The target is a CHC2 zinc finger domain-containing protein from Pseudomonadota.

Target sequence: MARIPDAELQHLKSAVSLVAVIEQQGRQLFKRGKDMTVLCPFHEEKTPSMVITPAKNLYHCFGCNAGGSVLDWVMKTEGLSLRHAVERLRGELGGSPAV

Starting minibinder sequence: ENYKTYTFDVGNYRATIYISEDGNAYIKLVLKSKYDKEIKKKALEYAYKFLLKRGYSKKEIEEVLKMILKNKDKQVVFFLPGKQ

Backbone model:
Amino acid sequence: MARIPDAELQHLKSAVSLVAVIEQQGRQLFKRGKDMTVLCPFHEEKTPSMVITPAKNLYHCFGCNAGGSVLDWVMKTEGLSLRHAVERLRGELGGSPAV
Amino acid sequence: ENYKTYTFDVGNYRATIYISEDGNAYIKLVLKSKYDKEIKKKALEYAYKFLLKRGYSKKEIEEVLKMILKNKDKQVVFFLPGKQ
């Protein structure tokens, strides 16, 4: 399997908005100053403990300590391999999917 | 992430306060065993005094702690805004 360049991984992590992906997935975000919160998809809870930091494009859950980038987010929430997650995020930027 | 973390153990409750660089706070309360409303109130009084000493709004602290007290889940996390 072709190796994905580190520069492309870093580009996707910064260029693809985590907030936009979360909204596209139909999840409700709550504004908390400069940050946002959402129900964590990685553990059961009734009140949001997943914090989204748009300025850093990162997530962190105070309930279960899960954290990462938009790449980690789609891998875990959509059950994707690294390669498929990269293609998923390329699609957010209007890139051509592999055929 | 750069969060200052402060933990208070009171009986069967653990209260943890996370404070971001922006001054926003998250209050986590974990029930480790049997529910006890009076011990829960005591744990929240420590959090109240701690946050008040650090300049958080009394009104905002009281509102958040009231919601935490009302919620009987074993683990809750609530947001407390910093100034501006």

All structures and effects on binding described here are computed, and none has been tested experimentally.

The first candidate, Y18K/Y26Q, scores far below the starting design, which remains the template. Binder Y18, on strand 2, lies against target loop residue F62, while Y26, on strand 3, covers target T37, V51 and F62. The candidate cannot be placed reliably on the target. Exchanging both rings for flexible polar side chains probably removes the hydrophobic cover for F62, although the two effects cannot be separated.

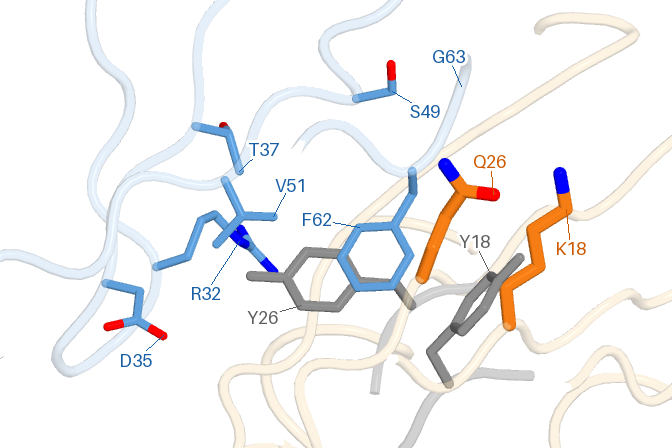
Y18K/Y26Q near target T37, V51 and F62, with old side chains in gray, new ones in orange and target residues in blue. Dashes in these pictures mark polar contacts in a single prediction; the description keeps to bonds found in a majority of the models.

F78V, on strand 4, is computed to be favorable. The binder's phenylalanine rests against target T47, whereas valine only grazes it, so added contact does not explain the gain. A compact, β-branched residue may suit the strand better or fit more easily beside the target loop. V78 becomes part of the template.

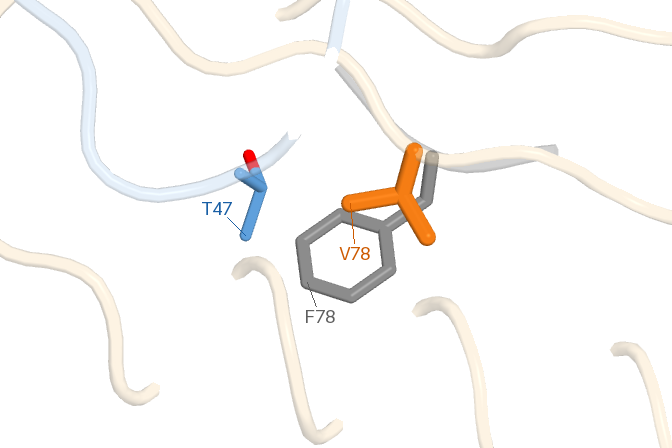
F78V beside target T47.

With F79L, predicted affinity is much lower. Binder F79, also on strand 4, lies against target R32, and the leucine candidate has no dependable binding mode. An aromatic face can pair with the flat, charged end of an arginine in a way that leucine cannot, which suggests that hydrophobicity alone is insufficient here. F79 is retained.

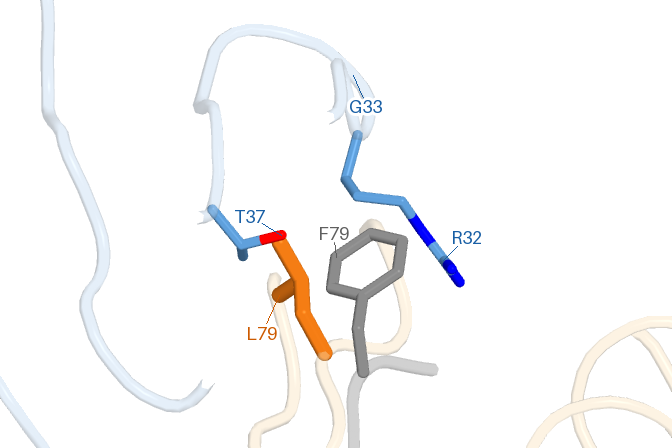
F79L with target R32, G33 and T37.

Y18E/K28R/N71G/Q75N is computed to be strongly unfavorable. In the template, binder Y18 and K28 both touch target F62, K28 and Q75 hydrogen-bond to the backbone of target F62 and G63, respectively, and binder N71 only brushes target K46. No convincing complex is obtained. Putting a charge beside F62 and changing the reach of both hydrogen-bonding side chains could each contribute.

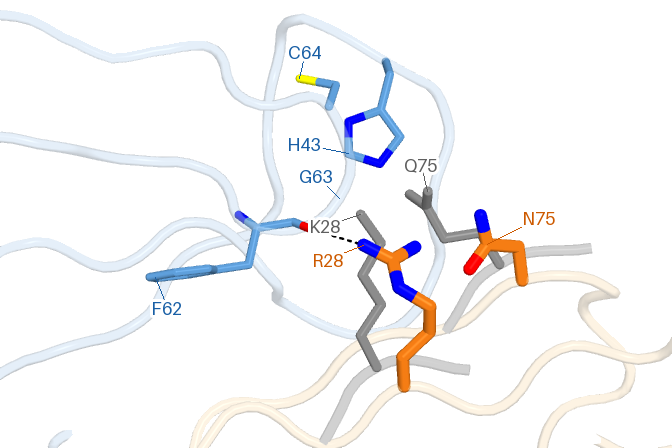
K28R and Q75N near target H43, F62, G63 and C64.

E1I, at the binder's N terminus, scores below the template. Glutamate forms a salt bridge with target helix residue K56, while isoleucine makes only marginal contact with it. A nonpolar side chain may be poorly suited to this charged part of the surface.

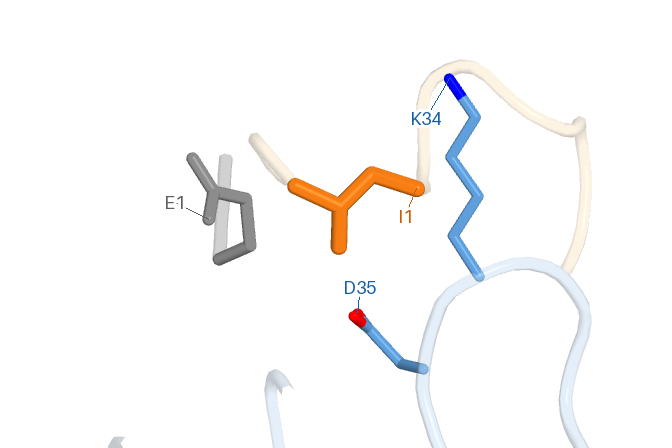
E1I near target K34 and D35, with the old binder superposed on the new pose.

E1W also lowers predicted affinity. The tryptophan gives up the salt bridge to target K56, instead hydrogen-bonding to target H60 and lying against H60 and F62. These new contacts bring no net benefit, consistent with a preference for a polar residue at the terminus. The template keeps E1.

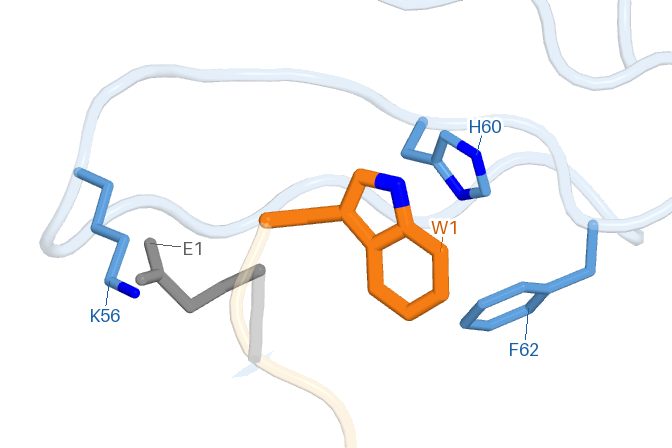
E1W with target K56, H60 and F62.

Y3R/F79A scores far below the template. Binder Y3, on strand 1, hydrogen-bonds to target D35 and touches F62, and binder F79 meets target R32. The modeled candidate finds no well-defined position. Although arginine could in principle pair with D35, two aromatic contacts are removed at once, and either loss might account for the result.

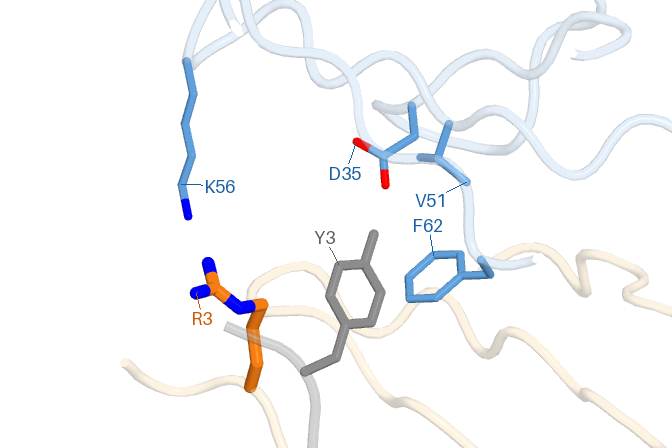
Y3R among target D35, V51, K56 and F62.

For Y18N/V76A, predicted affinity is again much lower. Binder Y18 contacts target F62, whereas V76, on strand 4, scarcely reaches target T47; the candidate's own contacts are too uncertain to assign. Loss of the ring beside F62 is the more obvious explanation, but alanine could also weaken the strand.

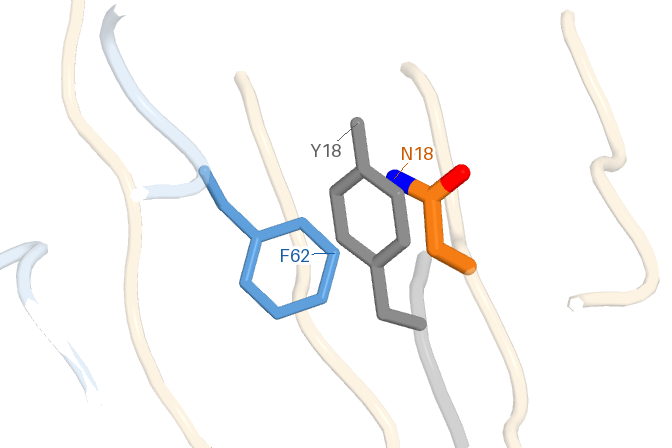
Y18N beside target F62.

E1D/V77K is computed to be highly unfavorable. Binder E1 pairs with target K56, while V77, on strand 4, makes a backbone hydrogen bond to target T47 and nestles against S49 and F62. No reliable complex emerges after the replacements. A long, charged lysine is plausibly hard to accommodate where a small hydrophobic side chain meets F62.

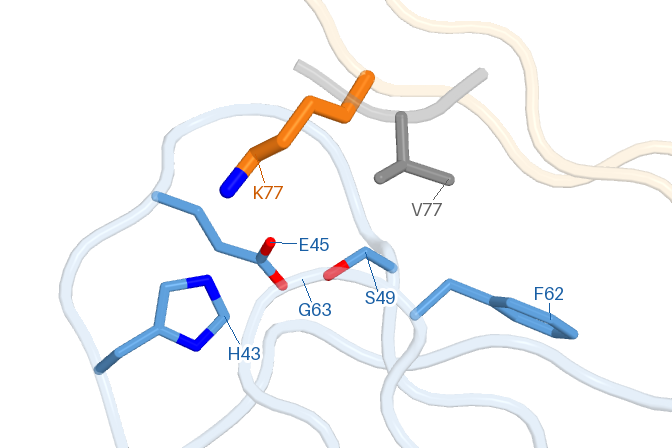
V77K near target H43, E45, S49, F62 and G63.

E1D alone leaves predicted affinity essentially unchanged, and the template is kept. The shorter aspartate loses the salt bridge to target K56 and sits near the like-charged target D35. That bridge therefore appears dispensable when the residue stays polar. The comparison also points to V77K as the main liability in the preceding candidate.

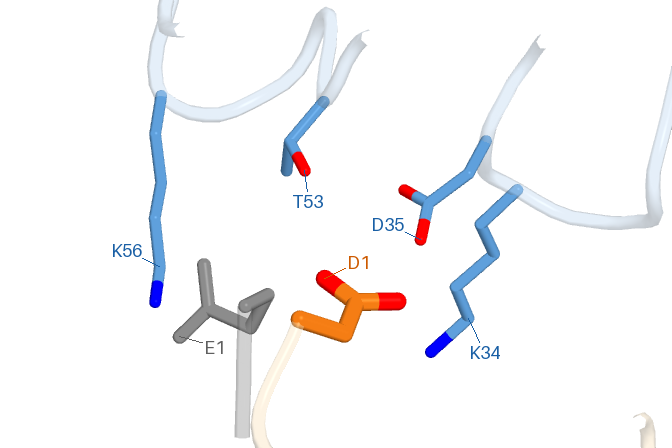
E1D near target K34, D35, T53 and K56, with the old binder superposed on the new pose.

Q75N/F79S scores far below the template. Binder Q75 touches target G63 and hydrogen-bonds to its backbone, and binder F79 lies along target R32. The candidate's placement is uncertain. Asparagine may be too short to preserve the hydrogen bond, but the earlier F79L result suggests that removing the ring could be sufficient.

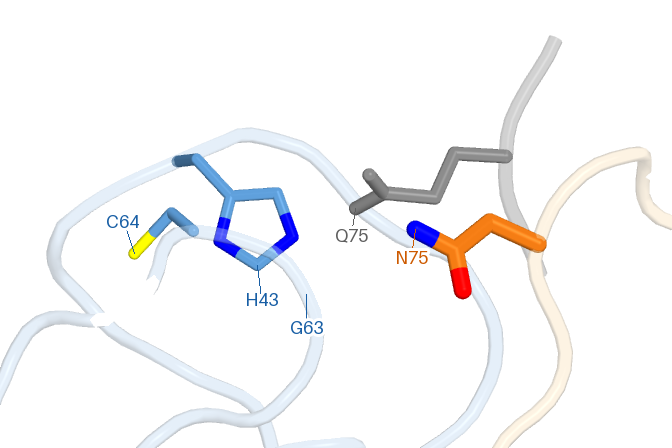
Q75N with target H43, G63 and C64.

T16N/D22E raises predicted affinity, and both replacements enter the template. Binder position 16, on strand 2, has no persistent target contact with either residue. In a binder loop, D22 barely reaches target K34, whereas E22 rests against it and hydrogen-bonds to its backbone. The extra methylene probably supplies the necessary reach, although an indirect contribution from N16 is not excluded.

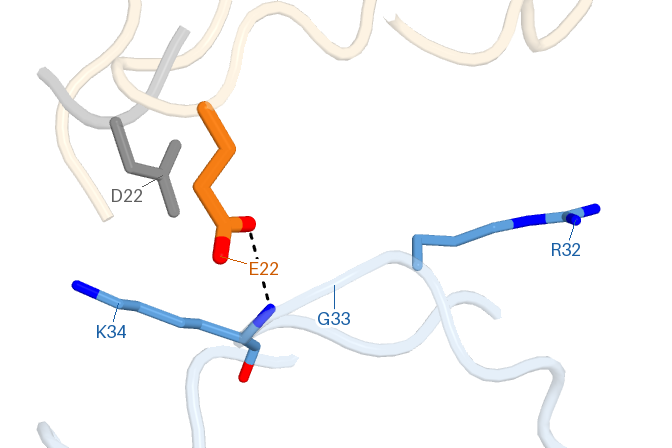
D22E beside target R32, G33 and K34.

E1Q/D73L/F79Y/K83P scores above the template and is carried forward whole. In the model of the preceding template, binder E1 sits against the like-charged target D35; glutamine removes that apparent repulsion and hydrogen-bonds to D35. Binder loop residue 73 trades a salt bridge with target K46 for leucine packing against target E44 and E45, presumably along their aliphatic portions. Binder Y79 preserves the aromatic contact with target R32, and position 83 makes no lasting contact before or after. No single replacement can be credited.

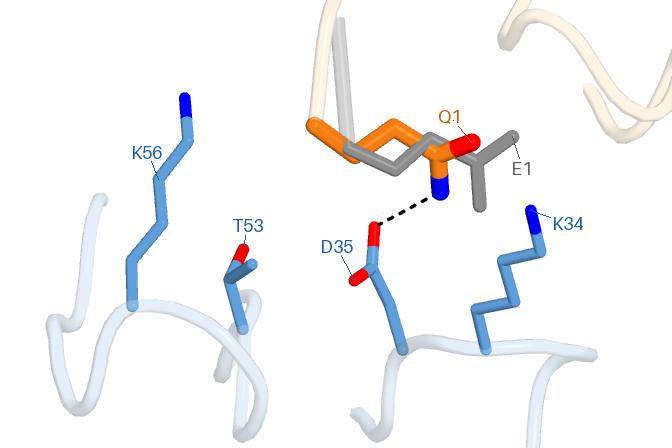
E1Q with target K34, D35, T53 and K56.

Q1D/V78L is computed to be unfavorable. Binder D1 hydrogen-bonds to target D35 through its backbone but puts a negative charge beside it again, while L78 touches target T47 as valine does. New contacts from binder N2 to target K56 and from binder Y3 to target V51 do not compensate. Charge repulsion, loss of β-branching in strand 4, or both may be responsible.

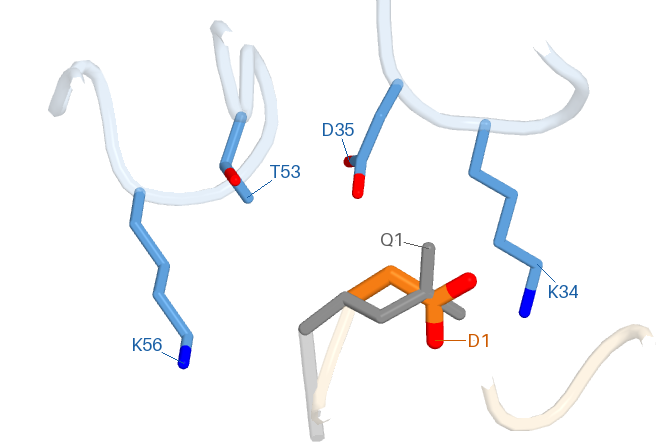
Q1D with target K34, D35, T53 and K56.

With Y26F/Q75T, predicted affinity is higher, and this candidate becomes the template. Binder F26 keeps the contacts with target T37, V51 and F62, so the hydroxyl appears unnecessary. T75 still touches target G63 but lacks glutamine's hydrogen bonds to target H43 and the G63 backbone, and binder K28 also loses a bond to that backbone. The contacts do not readily explain the gain, though a less polar ring may better suit this largely hydrophobic patch.

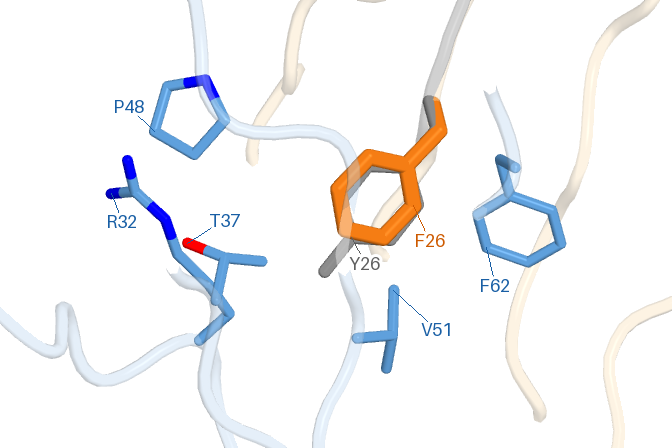
Y26F among target R32, T37, P48, V51 and F62.

F26W/L73R/V77L/V78D scores far below the template. Binder W26 extends its contacts to target R32 and D35, L77 stays against target S49 and F62, and D78 exchanges packing on target T47 for a salt bridge with R32. Binder residue 73 leaves target E44 and E45 and only skims T47. The whole binder shifts: its E21 and E22 pair with target K56, while Y3 loses its bond to target D35 and E22 releases target G33 and K34. The larger residues at 26 and 77 may displace the binder in a way that new salt bridges cannot offset.

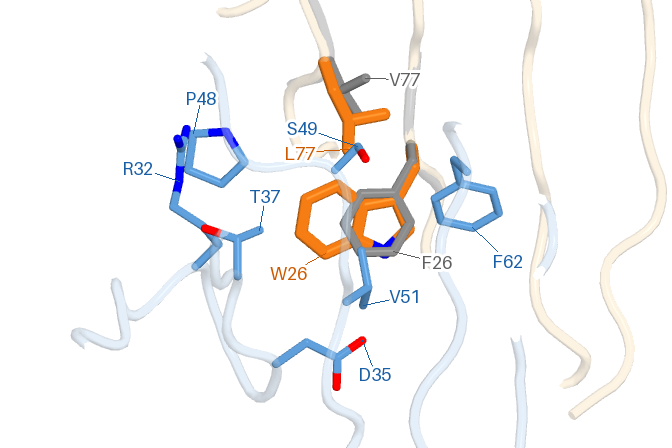
F26W and V77L near target R32, T37, S49, V51 and F62, with the old binder superposed on the new pose.

Predicted affinity is much lower for E22T/Y79E. Binder T22 loses the hydrogen bond to the target K34 backbone and only grazes R32 and G33. Binder E79 gains a salt bridge with target R32 and a hydrogen bond to T37, but binder Y3 loses its bond to target D35 and L73 leaves target E44 and E45. Charge pairing at R32 apparently cannot make up for losing both the ring and the loop contact.

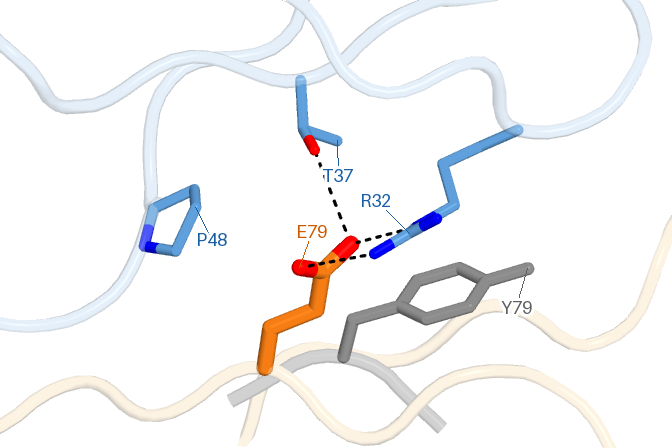
Y79E beside target R32, T37 and P48.

L73R/V77T is computed to be strongly unfavorable. Binder R73 forms a salt bridge with target E44 in place of leucine's packing, and T77 keeps valine's contacts while adding a backbone hydrogen bond to target E45. However, binder K28, T75 and V78 lose their packing against target F62, G63 and T47, respectively. The added polar bonds may come at the expense of close fit, and a hydroxyl may be costly beside F62.

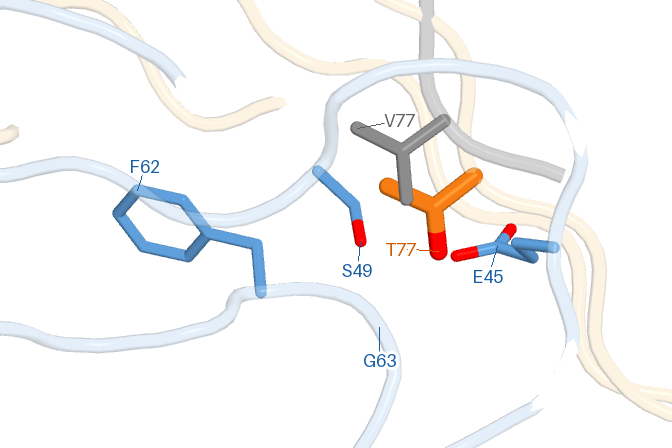
V77T with target E45, S49, F62 and G63.

K28L/Y79D scores far below the template and is not adopted. Binder K28, on strand 3, lies against target F62 and hydrogen-bonds to its backbone, while binder Y79 covers target R32. No credible binding mode is found. Leucine's side chain cannot donate that hydrogen bond and aspartate offers no aromatic face, so either replacement could be responsible.

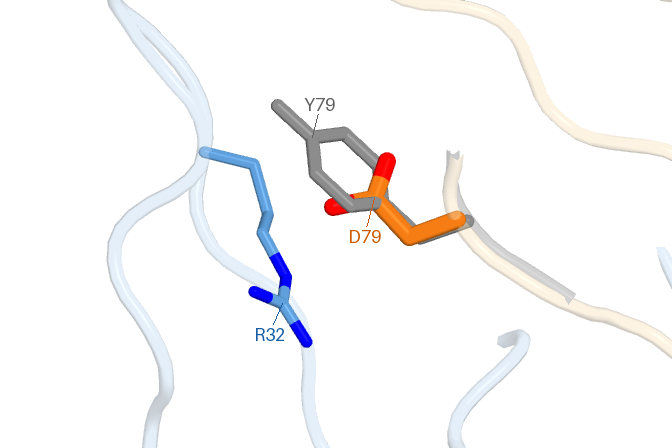
Y79D beside target R32, with the candidate superposed on the template's pose.

The best design overall carries E1Q/T16N/D22E/Y26F/D73L/Q75T/F78V/F79Y/K83P. It scores far above the starting design, and its interface is modeled with confidence.

Final sequence: QNYKTYTFDVGNYRANIYISEEGNAFIKLVLKSKYDKEIKKKALEYAYKFLLKRGYSKKEIEEVLKMILKNKLKTVVVYLPGPQ

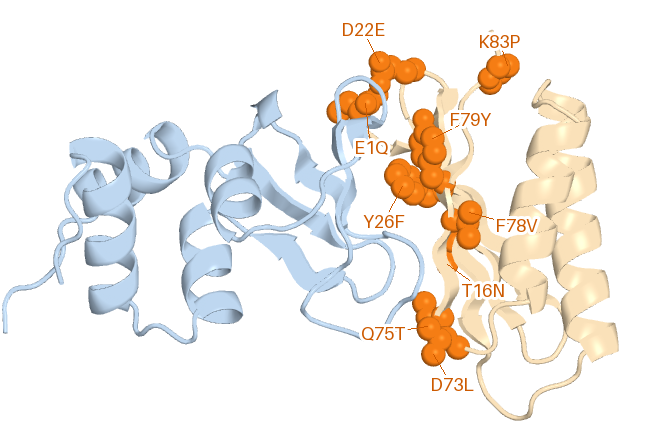
The final complex, with the target in pale blue, the binder in pale orange and side chains that differ from the start as orange spheres.

The predictions favor a binder that surrounds target F62 with aromatic residues at positions 3, 18 and 26, a compact valine at 77, and a lysine at 28 that also bonds to the F62 backbone. Phenylalanine suits position 26, where it additionally covers target T37 and V51. Along strand 4, the favored arrangement has threonine at 75 against target G63, a backbone hydrogen bond from 77 to target T47, valine at 78, and phenylalanine or tyrosine at 79 against target R32. At the periphery, evidence from combined replacements supports a neutral polar residue at 1 beside target D35, a glutamate at 22 that reaches the target K34 backbone, and leucine at 73 against target E44 and E45.

The predictions disfavor removing the rings that meet target F62 or R32, adding bulk or polarity at binder position 77, and placing large hydrophobic residues at position 1, although several of these changes are seen only in combination. Extra salt bridges and hydrogen bonds bring no computed advantage in the candidates that gain them while disturbing the surrounding packing.